Q: The target is an OmpA-like domain-containing protein from Rhodocyclales.

Target sequence: MGRIQLDQLANRIRELNLNVVLAVGHTDRLGSNAYNQRLSERRVAAVKSYLVSQGVEAGRIYTEGRGESQPLTGTACDAIVNRAELIACLQPDRRVEVIALR

Starting nanobody, numbered sequentially: QVQLVETGGGSVQAGDSLTLSCAASERLSSIYSMGWYRQVPGKEREPVAALRISSGSTNYADSVEGRFTISRDNAKNTMYLRMSSLKPEDTAVYYCAARKPIVPDIYQLYWGQGTQVTVSS

Predicted complex (target, then binder):
Amino acid sequence: MGRIQLDQLANRIRELNLNVVLAVGHTDRLGSNAYNQRLSERRVAAVKSYLVSQGVEAGRIYTEGRGESQPLTGTACDAIVNRAELIACLQPDRRVEVIALR
Amino acid sequence: QVQLVETGGGSVQAGDSLTLSCAASERLSSIYSMGWYRQVPGKEREPVAALRISSGSTNYADSVEGRFTISRDNAKNTMYLRMSSLKPEDTAVYYCAARKPIVPDIYQLYWGQGTQVTVSS
Repeated sequence: MGRIQLDQLANRIRELNLNVVLAVGHTDRLGSNAYNQRLSERRVAAVKSYLVSQGVEAGRIYTEGRGESQPLTGTACDAIVNRAELIACLQPDRRVEVIALR
Repeated sequence: QVQLVETGGGSVQAGDSLTLSCAASERLSSIYSMGWYRQVPGKEREPVAALRISSGSTNYADSVEGRFTISRDNAKNTMYLRMSSLKPEDTAVYYCAARKPIVPDIYQLYWGQGTQVTVSS
């Protein structure tokens, strides 16, 4: 997650007036399950750390990594053989989901 | 803030069909994906079906594939789940969900309040 994307996220959280945040990290299915679990955890930890640096109270931010276990793409990319095309097709799975908690 | 309202739940017999509706408070074009989840008391919500709005791409849980169909009506800002060949194990509270982009690759997830589906043998 680049700094530009994180700045945009901080601005959107302020704009949406979110009080309690659950951030859930996801990966695509490329790579081992263990690697992807750690990657998703590191991704949301970095997001939390940035939000705290922008003044969001740490106790209002909860994080969870789900690795590759919850794909948005389902089986849509299963027939793709070309590696670059497959990576592009799986892009929607490489995401963070934010849930407002009350 | 997207509001989602599910309707169409009820009690039916095994083998019957039922259609759920999810009305969104804004145009579907501002939403990345919508989907249906279901929850039995004491368990986590599980995905049932999903639709990516711009591409029209769909996916289904193995347990419902071939029996359930997700669709939408853009003019009514409404998503549907047509459930056929219902089984007692389809009994659950069904929730509509929507993913609206905050920034690239980061989405806010919204939930409806749920509608009960009960299938008797």

A: Every structure and binding effect here is a computed prediction rather than a measurement.

Q: The binder's Ile102, in CDR3, packs against the target's Leu9, Arg12 and Val98. Briefly, what does Ile102Trp do to binding?

A: It is predicted to impair it severely, leaving no reliable docked position. Tryptophan is probably too bulky for this spot between the target's helix and strand.

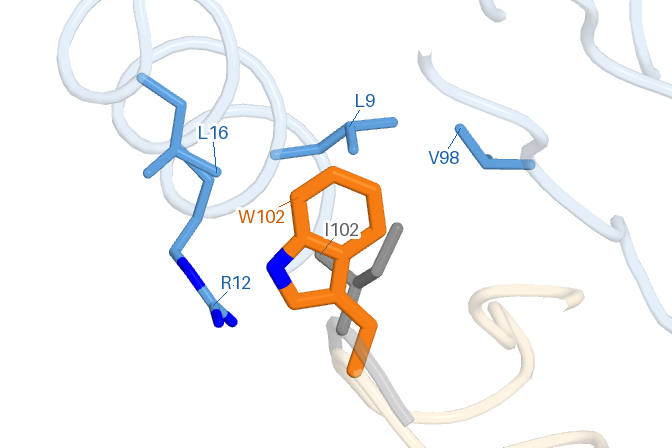
Ile102Trp near target Leu9, Arg12, Leu16 and Val98, with the old side chain gray, the new one orange and target residues blue. Each close-up shows one of several predicted models, with close polar atoms joined by dashes; the text counts only contacts that most of the models share.

Q: Arg99, in the binder's CDR3, lies against target Leu72 and forms a salt bridge with Glu97, close to the like-charged Arg95. How would a variant carrying Arg99Ile fare?

A: Likely far worse than the parent sequence, with no convincing complex predicted. Isoleucine offers target Glu97 no polar partner, which may be part of the cost.

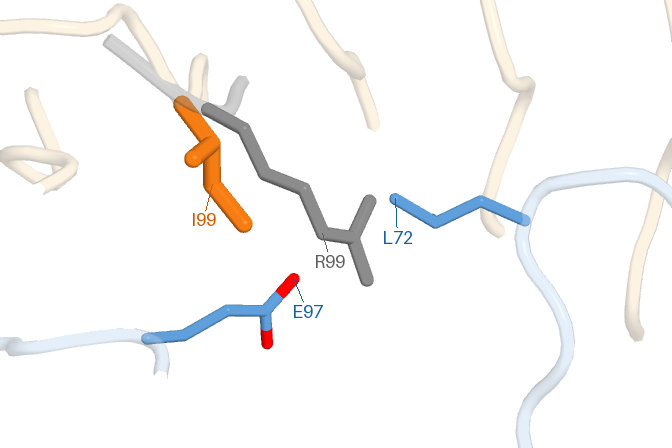
Arg99Ile beside target Leu72 and Glu97.

Q: The binder's Tyr107, also in CDR3, rests on target Arg95 and makes backbone hydrogen bonds with Val96 and Val98. Is Tyr107Gln deleterious?

A: Yes, strongly so in the prediction, which finds no settled binding mode. Glutamine could make the same backbone bonds, so the pairing probably needs support from a more hydrophobic side chain.

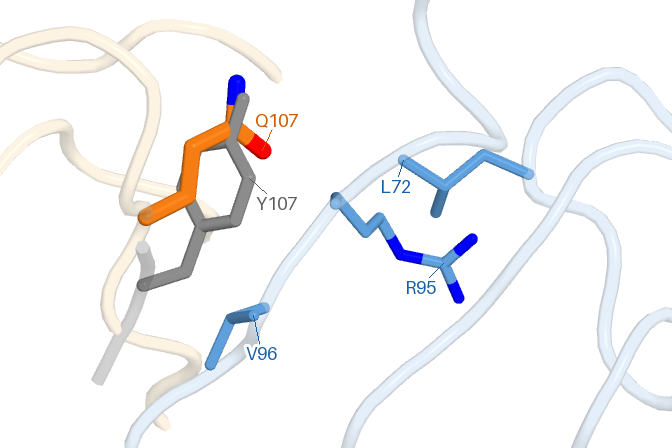
Tyr107Gln with target Leu72, Arg95 and Val96.

Q: In CDR3, Ile102 touches target Leu9, Arg12 and Val98, while Ile106 touches target Met1, Leu9 and Val96. Would Ile102Ala with Ile106Lys be an upgrade?

A: No, a large predicted downgrade, without a dependable fit. Alanine removes packing and lysine brings charge into a hydrophobic patch; either or both could be responsible.

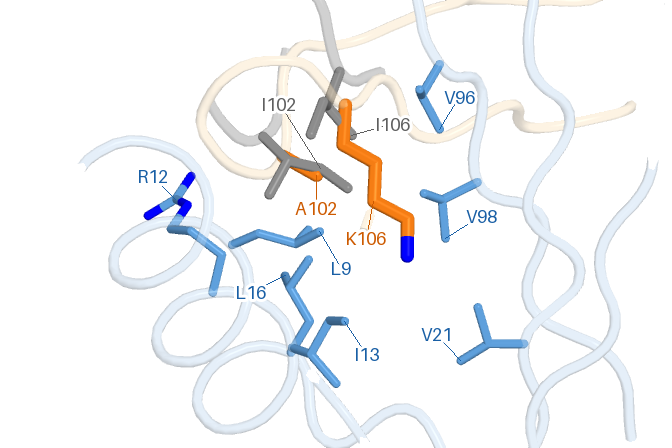
Ile102Ala and Ile106Lys overlaid on the parent's pose, near target Leu9, Arg12, Val96 and Val98.

Q: The binder's Arg52, in CDR2, only grazes target Thr73, Ala76 and Pro92. Does Arg52Ile raise, lower or preserve binding?

A: It raises predicted binding, and this variant becomes the parent sequence. Ile52 packs against target Leu72 and Pro92, which probably suit a compact hydrophobic group better than a long charged one. Binder Tyr32 and Pro47 also gain contacts, although Asn59 loses its hydrogen bond to the target's Leu72 backbone.

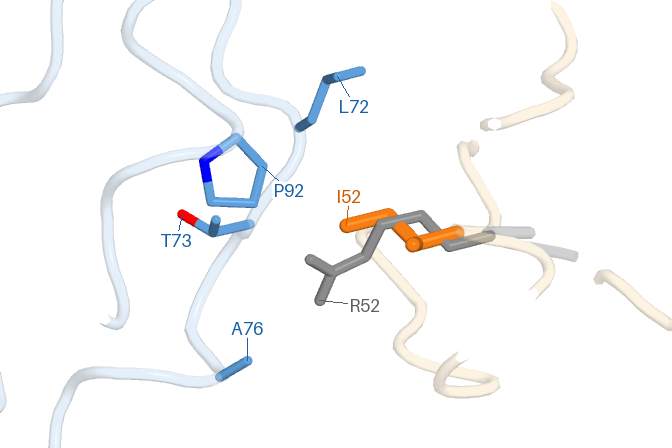
Arg52Ile among target Leu72, Thr73, Ala76 and Pro92.

Q: The binder's Ile106 sits against target Met1, Leu9 and Val96. If Ile106Met were made, would binding suffer?

A: No, it is expected to hold steady, and the parent sequence stays. Methionine keeps those contacts and reaches target Val47 and Val98. The patch seems to accept another hydrophobic shape without rewarding the extra reach.

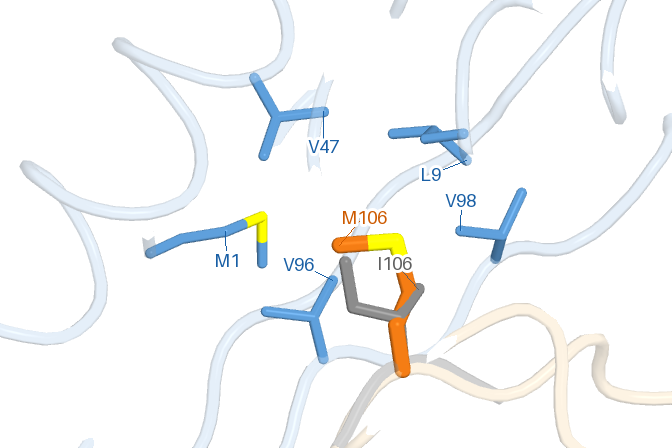
Ile106Met with target Met1, Leu9, Val47, Val96 and Val98.

Q: The binder's Arg99 has its salt bridge to target Glu97 and leans on Leu72. In short, what about Arg99Leu?

A: It impairs modelled binding. Leucine still touches both target residues but cannot form the salt bridge, suggesting that packing alone is not enough here.

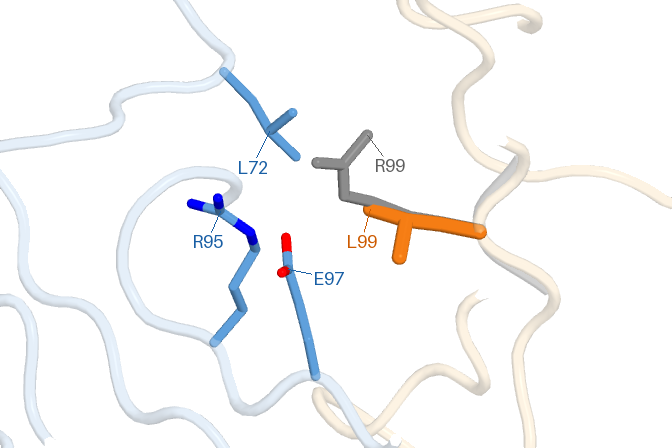
Arg99Leu near target Leu72, Arg95 and Glu97.

Q: In CDR3, Asp105 hydrogen-bonds to target Gln91 and pairs with the Val96 backbone, while Gln108 just brushes target Leu16, Val98 and Ala100. How would Asp105Glu with Gln108Trp compare?

A: Likely better than the parent sequence, so both mutations carry forward. Glu105 keeps the backbone bond but loses the one to Gln91, and Trp108 packs against Leu16 and Val98. Covering that hydrophobic surface plausibly helps, though neither mutation is tested alone.

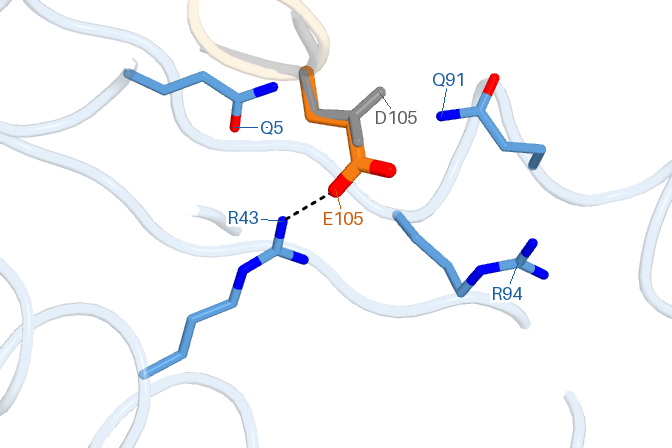
Asp105Glu near target Gln5, Arg43, Gln91 and Arg94.

Q: Asn59, in CDR2, contacts target Thr73 and Gly74, and the binder's Ile106 lies against target Met1, Leu9 and Val96. Is Asn59Arg with Ile106Glu deleterious?

A: Yes, heavily, by the prediction, and no credible complex emerges. As with lysine earlier, a charge at binder position 106 would face hydrophobic neighbors, but Arg59 may also contribute.

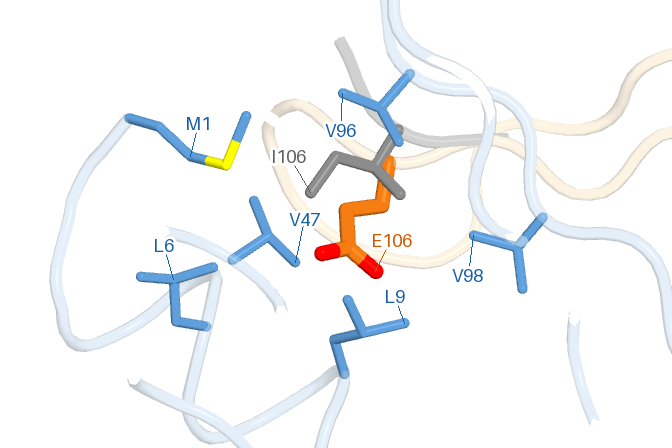
Ile106Glu overlaid on the parent's pose, among target Met1, Leu9, Val96 and Val98.

Q: The binder's Arg99 pairs with target Glu97, and its Glu105 bonds to the target's Val96 backbone. Suppose Arg99Lys and Glu105Asp were swapped in. Is that an upgrade?

A: No, a steep predicted downgrade, with the binder's placement uncertain. Asp105 is compatible with earlier designs, so suspicion falls on lysine, though the pair leaves this unproven. Keeping a positive charge at position 99 is no guarantee.

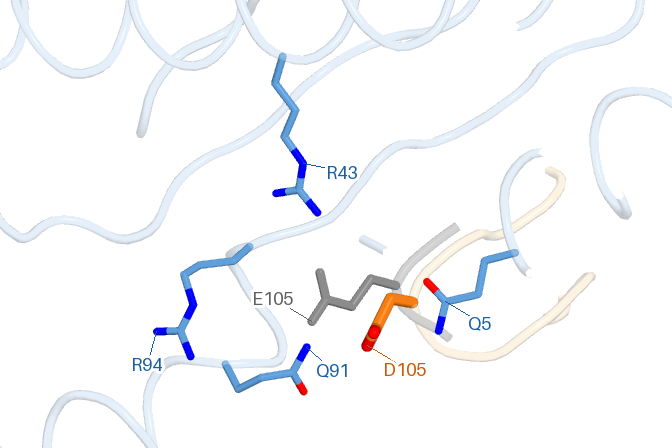
Glu105Asp overlaid on the parent's pose, near target Gln5, Arg43, Gln91 and Arg94.

Q: Ser57, in CDR2, scarcely reaches target Ala76, while the binder's Arg99 engages target Leu72 and Glu97. Consider Ser57His with Arg99Asn. Does binding rise, fall or hold?

A: It holds in the prediction, so the parent sequence remains. His57 packs against target Thr75 and Ala76, hydrogen-bonding to Thr75 and the Ala76 backbone. Asn99 still touches Leu72 and hydrogen-bonds to Glu97. That bond may stand in for the salt bridge, or histidine may offset a loss.

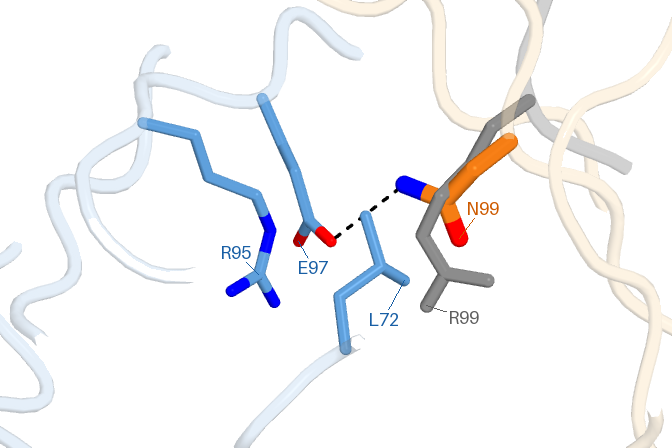
Arg99Asn with target Leu72, Arg95 and Glu97.

Q: The binder's Ile52 now rests on target Pro92, and its Ile102 on target Leu9, Arg12 and Val98. Would binding suffer with Ile52Leu and Ile102Phe?

A: No, it should stay about level by the prediction, and neither is kept. Leu52 only skims target Leu72, while Phe102 keeps Leu9 and Arg12 and trades Val98 for Gln8. Binder Glu105 picks up target Met1. Phenylalanine seems to fit along the helix where the larger tryptophan does not, though gains and losses could be cancelling.

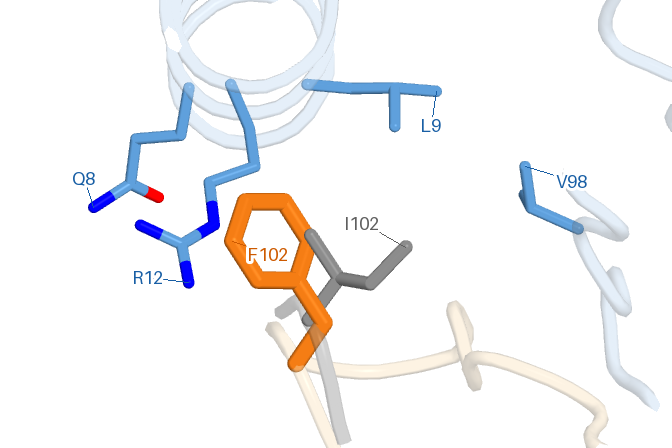
Ile102Phe against target Gln8, Leu9, Arg12 and Val98.

Q: Tyr32, in CDR1, lightly contacts target Leu72 and Pro92, and the binder's Arg99 bridges to target Glu97. Briefly, Tyr32Trp with Arg99Phe?

A: They sharply impair predicted binding, and no trustworthy arrangement appears. Glu97 again loses its polar partner, and two large rings might crowd Leu72; the effects cannot be separated.

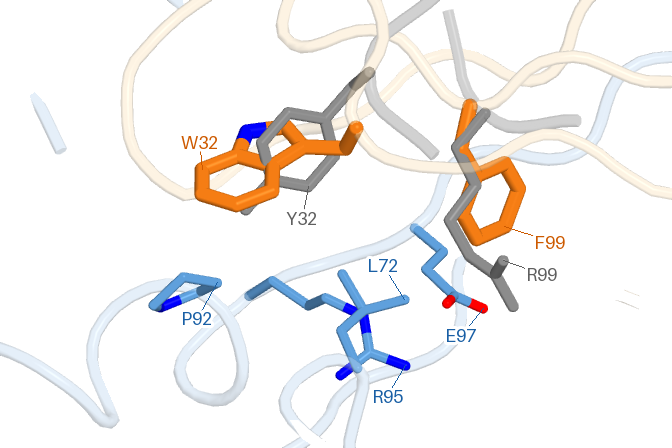
Tyr32Trp and Arg99Phe near target Leu72, Pro92, Arg95 and Glu97.

Q: From the same glancing Tyr32 contacts and Arg99 salt bridge, how would the binder fare with Tyr32Phe and Arg99Ile?

A: Likely far worse than the parent sequence, again without a well-defined predicted complex. Arg99Ile alone has that effect in the starting design, so little can be inferred about Phe32.

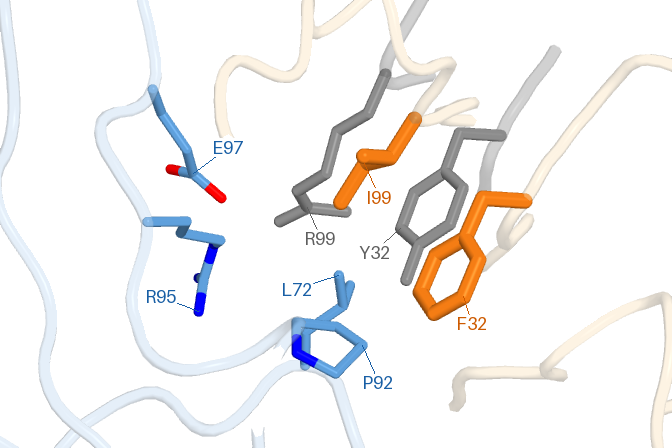
Tyr32Phe and Arg99Ile near target Leu72, Pro92, Arg95 and Glu97.

Q: The binder's Ile52 contacts target Pro92, and Pro104 in CDR3 contacts target Gln5. Is Ile52Tyr with Pro104Ala deleterious?

A: Yes, predicted binding falls. Tyr52 hydrogen-bonds to the target's Leu72 backbone but gives up the packing on Pro92, and Ala104 has no lasting target contact. Lost packing or a floppier CDR3 without proline could outweigh the new bond.

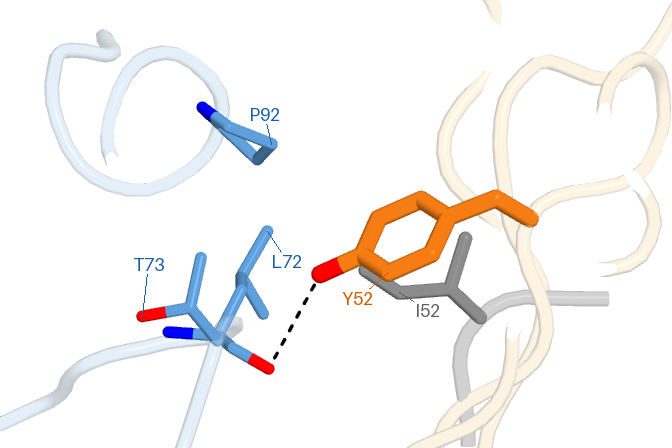
Ile52Tyr with target Leu72, Thr73 and Pro92.

Q: Met34, in CDR1, makes no consistent target contact, while the binder's Ile102 meets target Leu9, Arg12 and Val98. Would Met34Ile with Ile102Pro be an upgrade?

A: No, a major downgrade in the model. Ile34 stays off the interface, and Pro102 merely grazes target Gln8. Binder Ile106 also loses target Val96. Proline probably sacrifices packing and may distort the loop, although an internal effect of Ile34 remains possible.

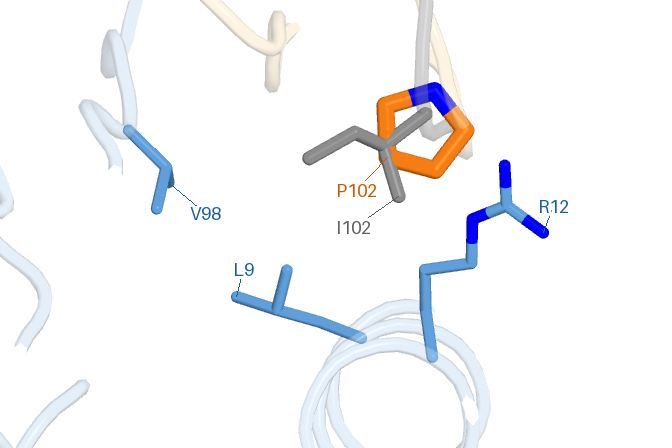
Ile102Pro near target Leu9, Arg12 and Val98.

Q: The binder's Ser57 hardly meets target Ala76, and its Tyr107 lies on target Arg95 with backbone bonds to Val96 and Val98. Does Ser57Phe with Tyr107Leu raise, lower or preserve binding?

A: It raises predicted binding, and both mutations are kept. Phe57 packs against target Thr73, Ala76 and Cys89, while Leu107 retains the Arg95 contact and both backbone bonds. Binder Trp108 gains target Arg12 as Ile102 loses Arg12 and Val98. The added CDR2 packing is a plausible cause, though the credit belongs to the pair.

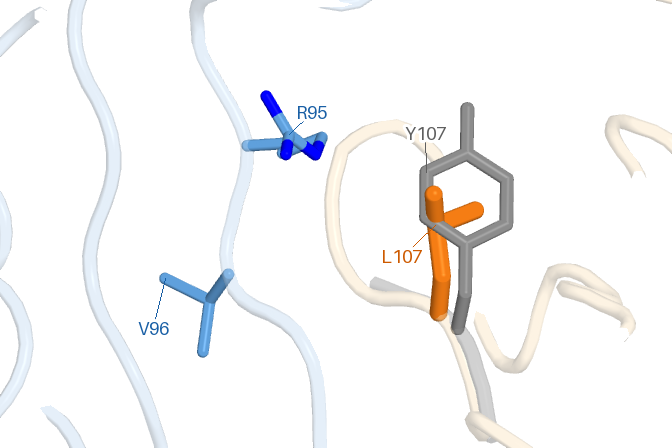
Tyr107Leu beside target Arg95 and Val96.

Q: Which design is best overall?

A: This last variant, carrying Arg52Ile, Ser57Phe, Asp105Glu, Tyr107Leu and Gln108Trp. It is predicted to bind far better than the starting nanobody, with a confidently modelled interface.

Final sequence: QVQLVETGGGSVQAGDSLTLSCAASERLSSIYSMGWYRQVPGKEREPVAALIISSGFTNYADSVEGRFTISRDNAKNTMYLRMSSLKPEDTAVYYCAARKPIVPEILWLYWGQGTQVTVSS

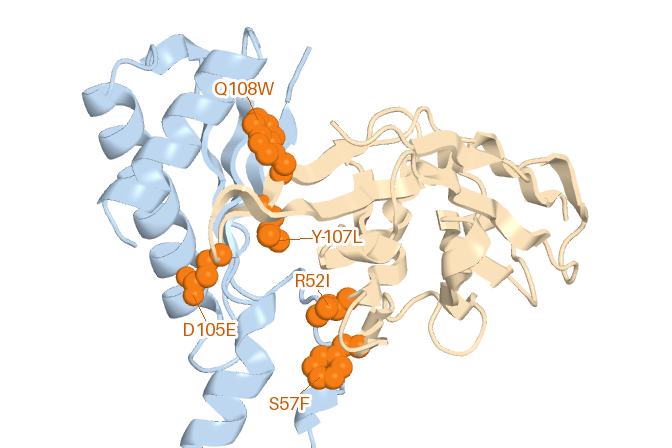
The whole final complex, with the target pale blue, the binder pale orange and side chains that differ from the start as orange spheres.

Q: What does this target want from a binder?

A: The predictions favor a CDR3 running along the target's strand, with binder positions 105, 107 and 109 making backbone bonds to Val96 and Val98. Hydrophobic side chains support that pairing: isoleucine or perhaps phenylalanine at 102 and isoleucine or methionine at 106, both against target Leu9, and tyrosine or leucine at 107. Tryptophan at 108, introduced alongside Glu105, covers target Arg12, Leu16, Leu18 and Val98.

Binder position 99 is best left as arginine, facing target Glu97; asparagine holds up in the one variant that also has His57. In CDR2, the predictions favor isoleucine at 52, against target Leu72 and Pro92, and, with Leu107, phenylalanine at 57. The framework's Glu44 keeps its salt bridge to target Arg66.

They argue against hydrophobic replacements at binder position 99, tryptophan at 102 and glutamine at 107. On weaker evidence from paired mutations, they also disfavor charge at 106, alanine or proline at 102, lysine at 99, and tyrosine at 52 together with alanine at 104.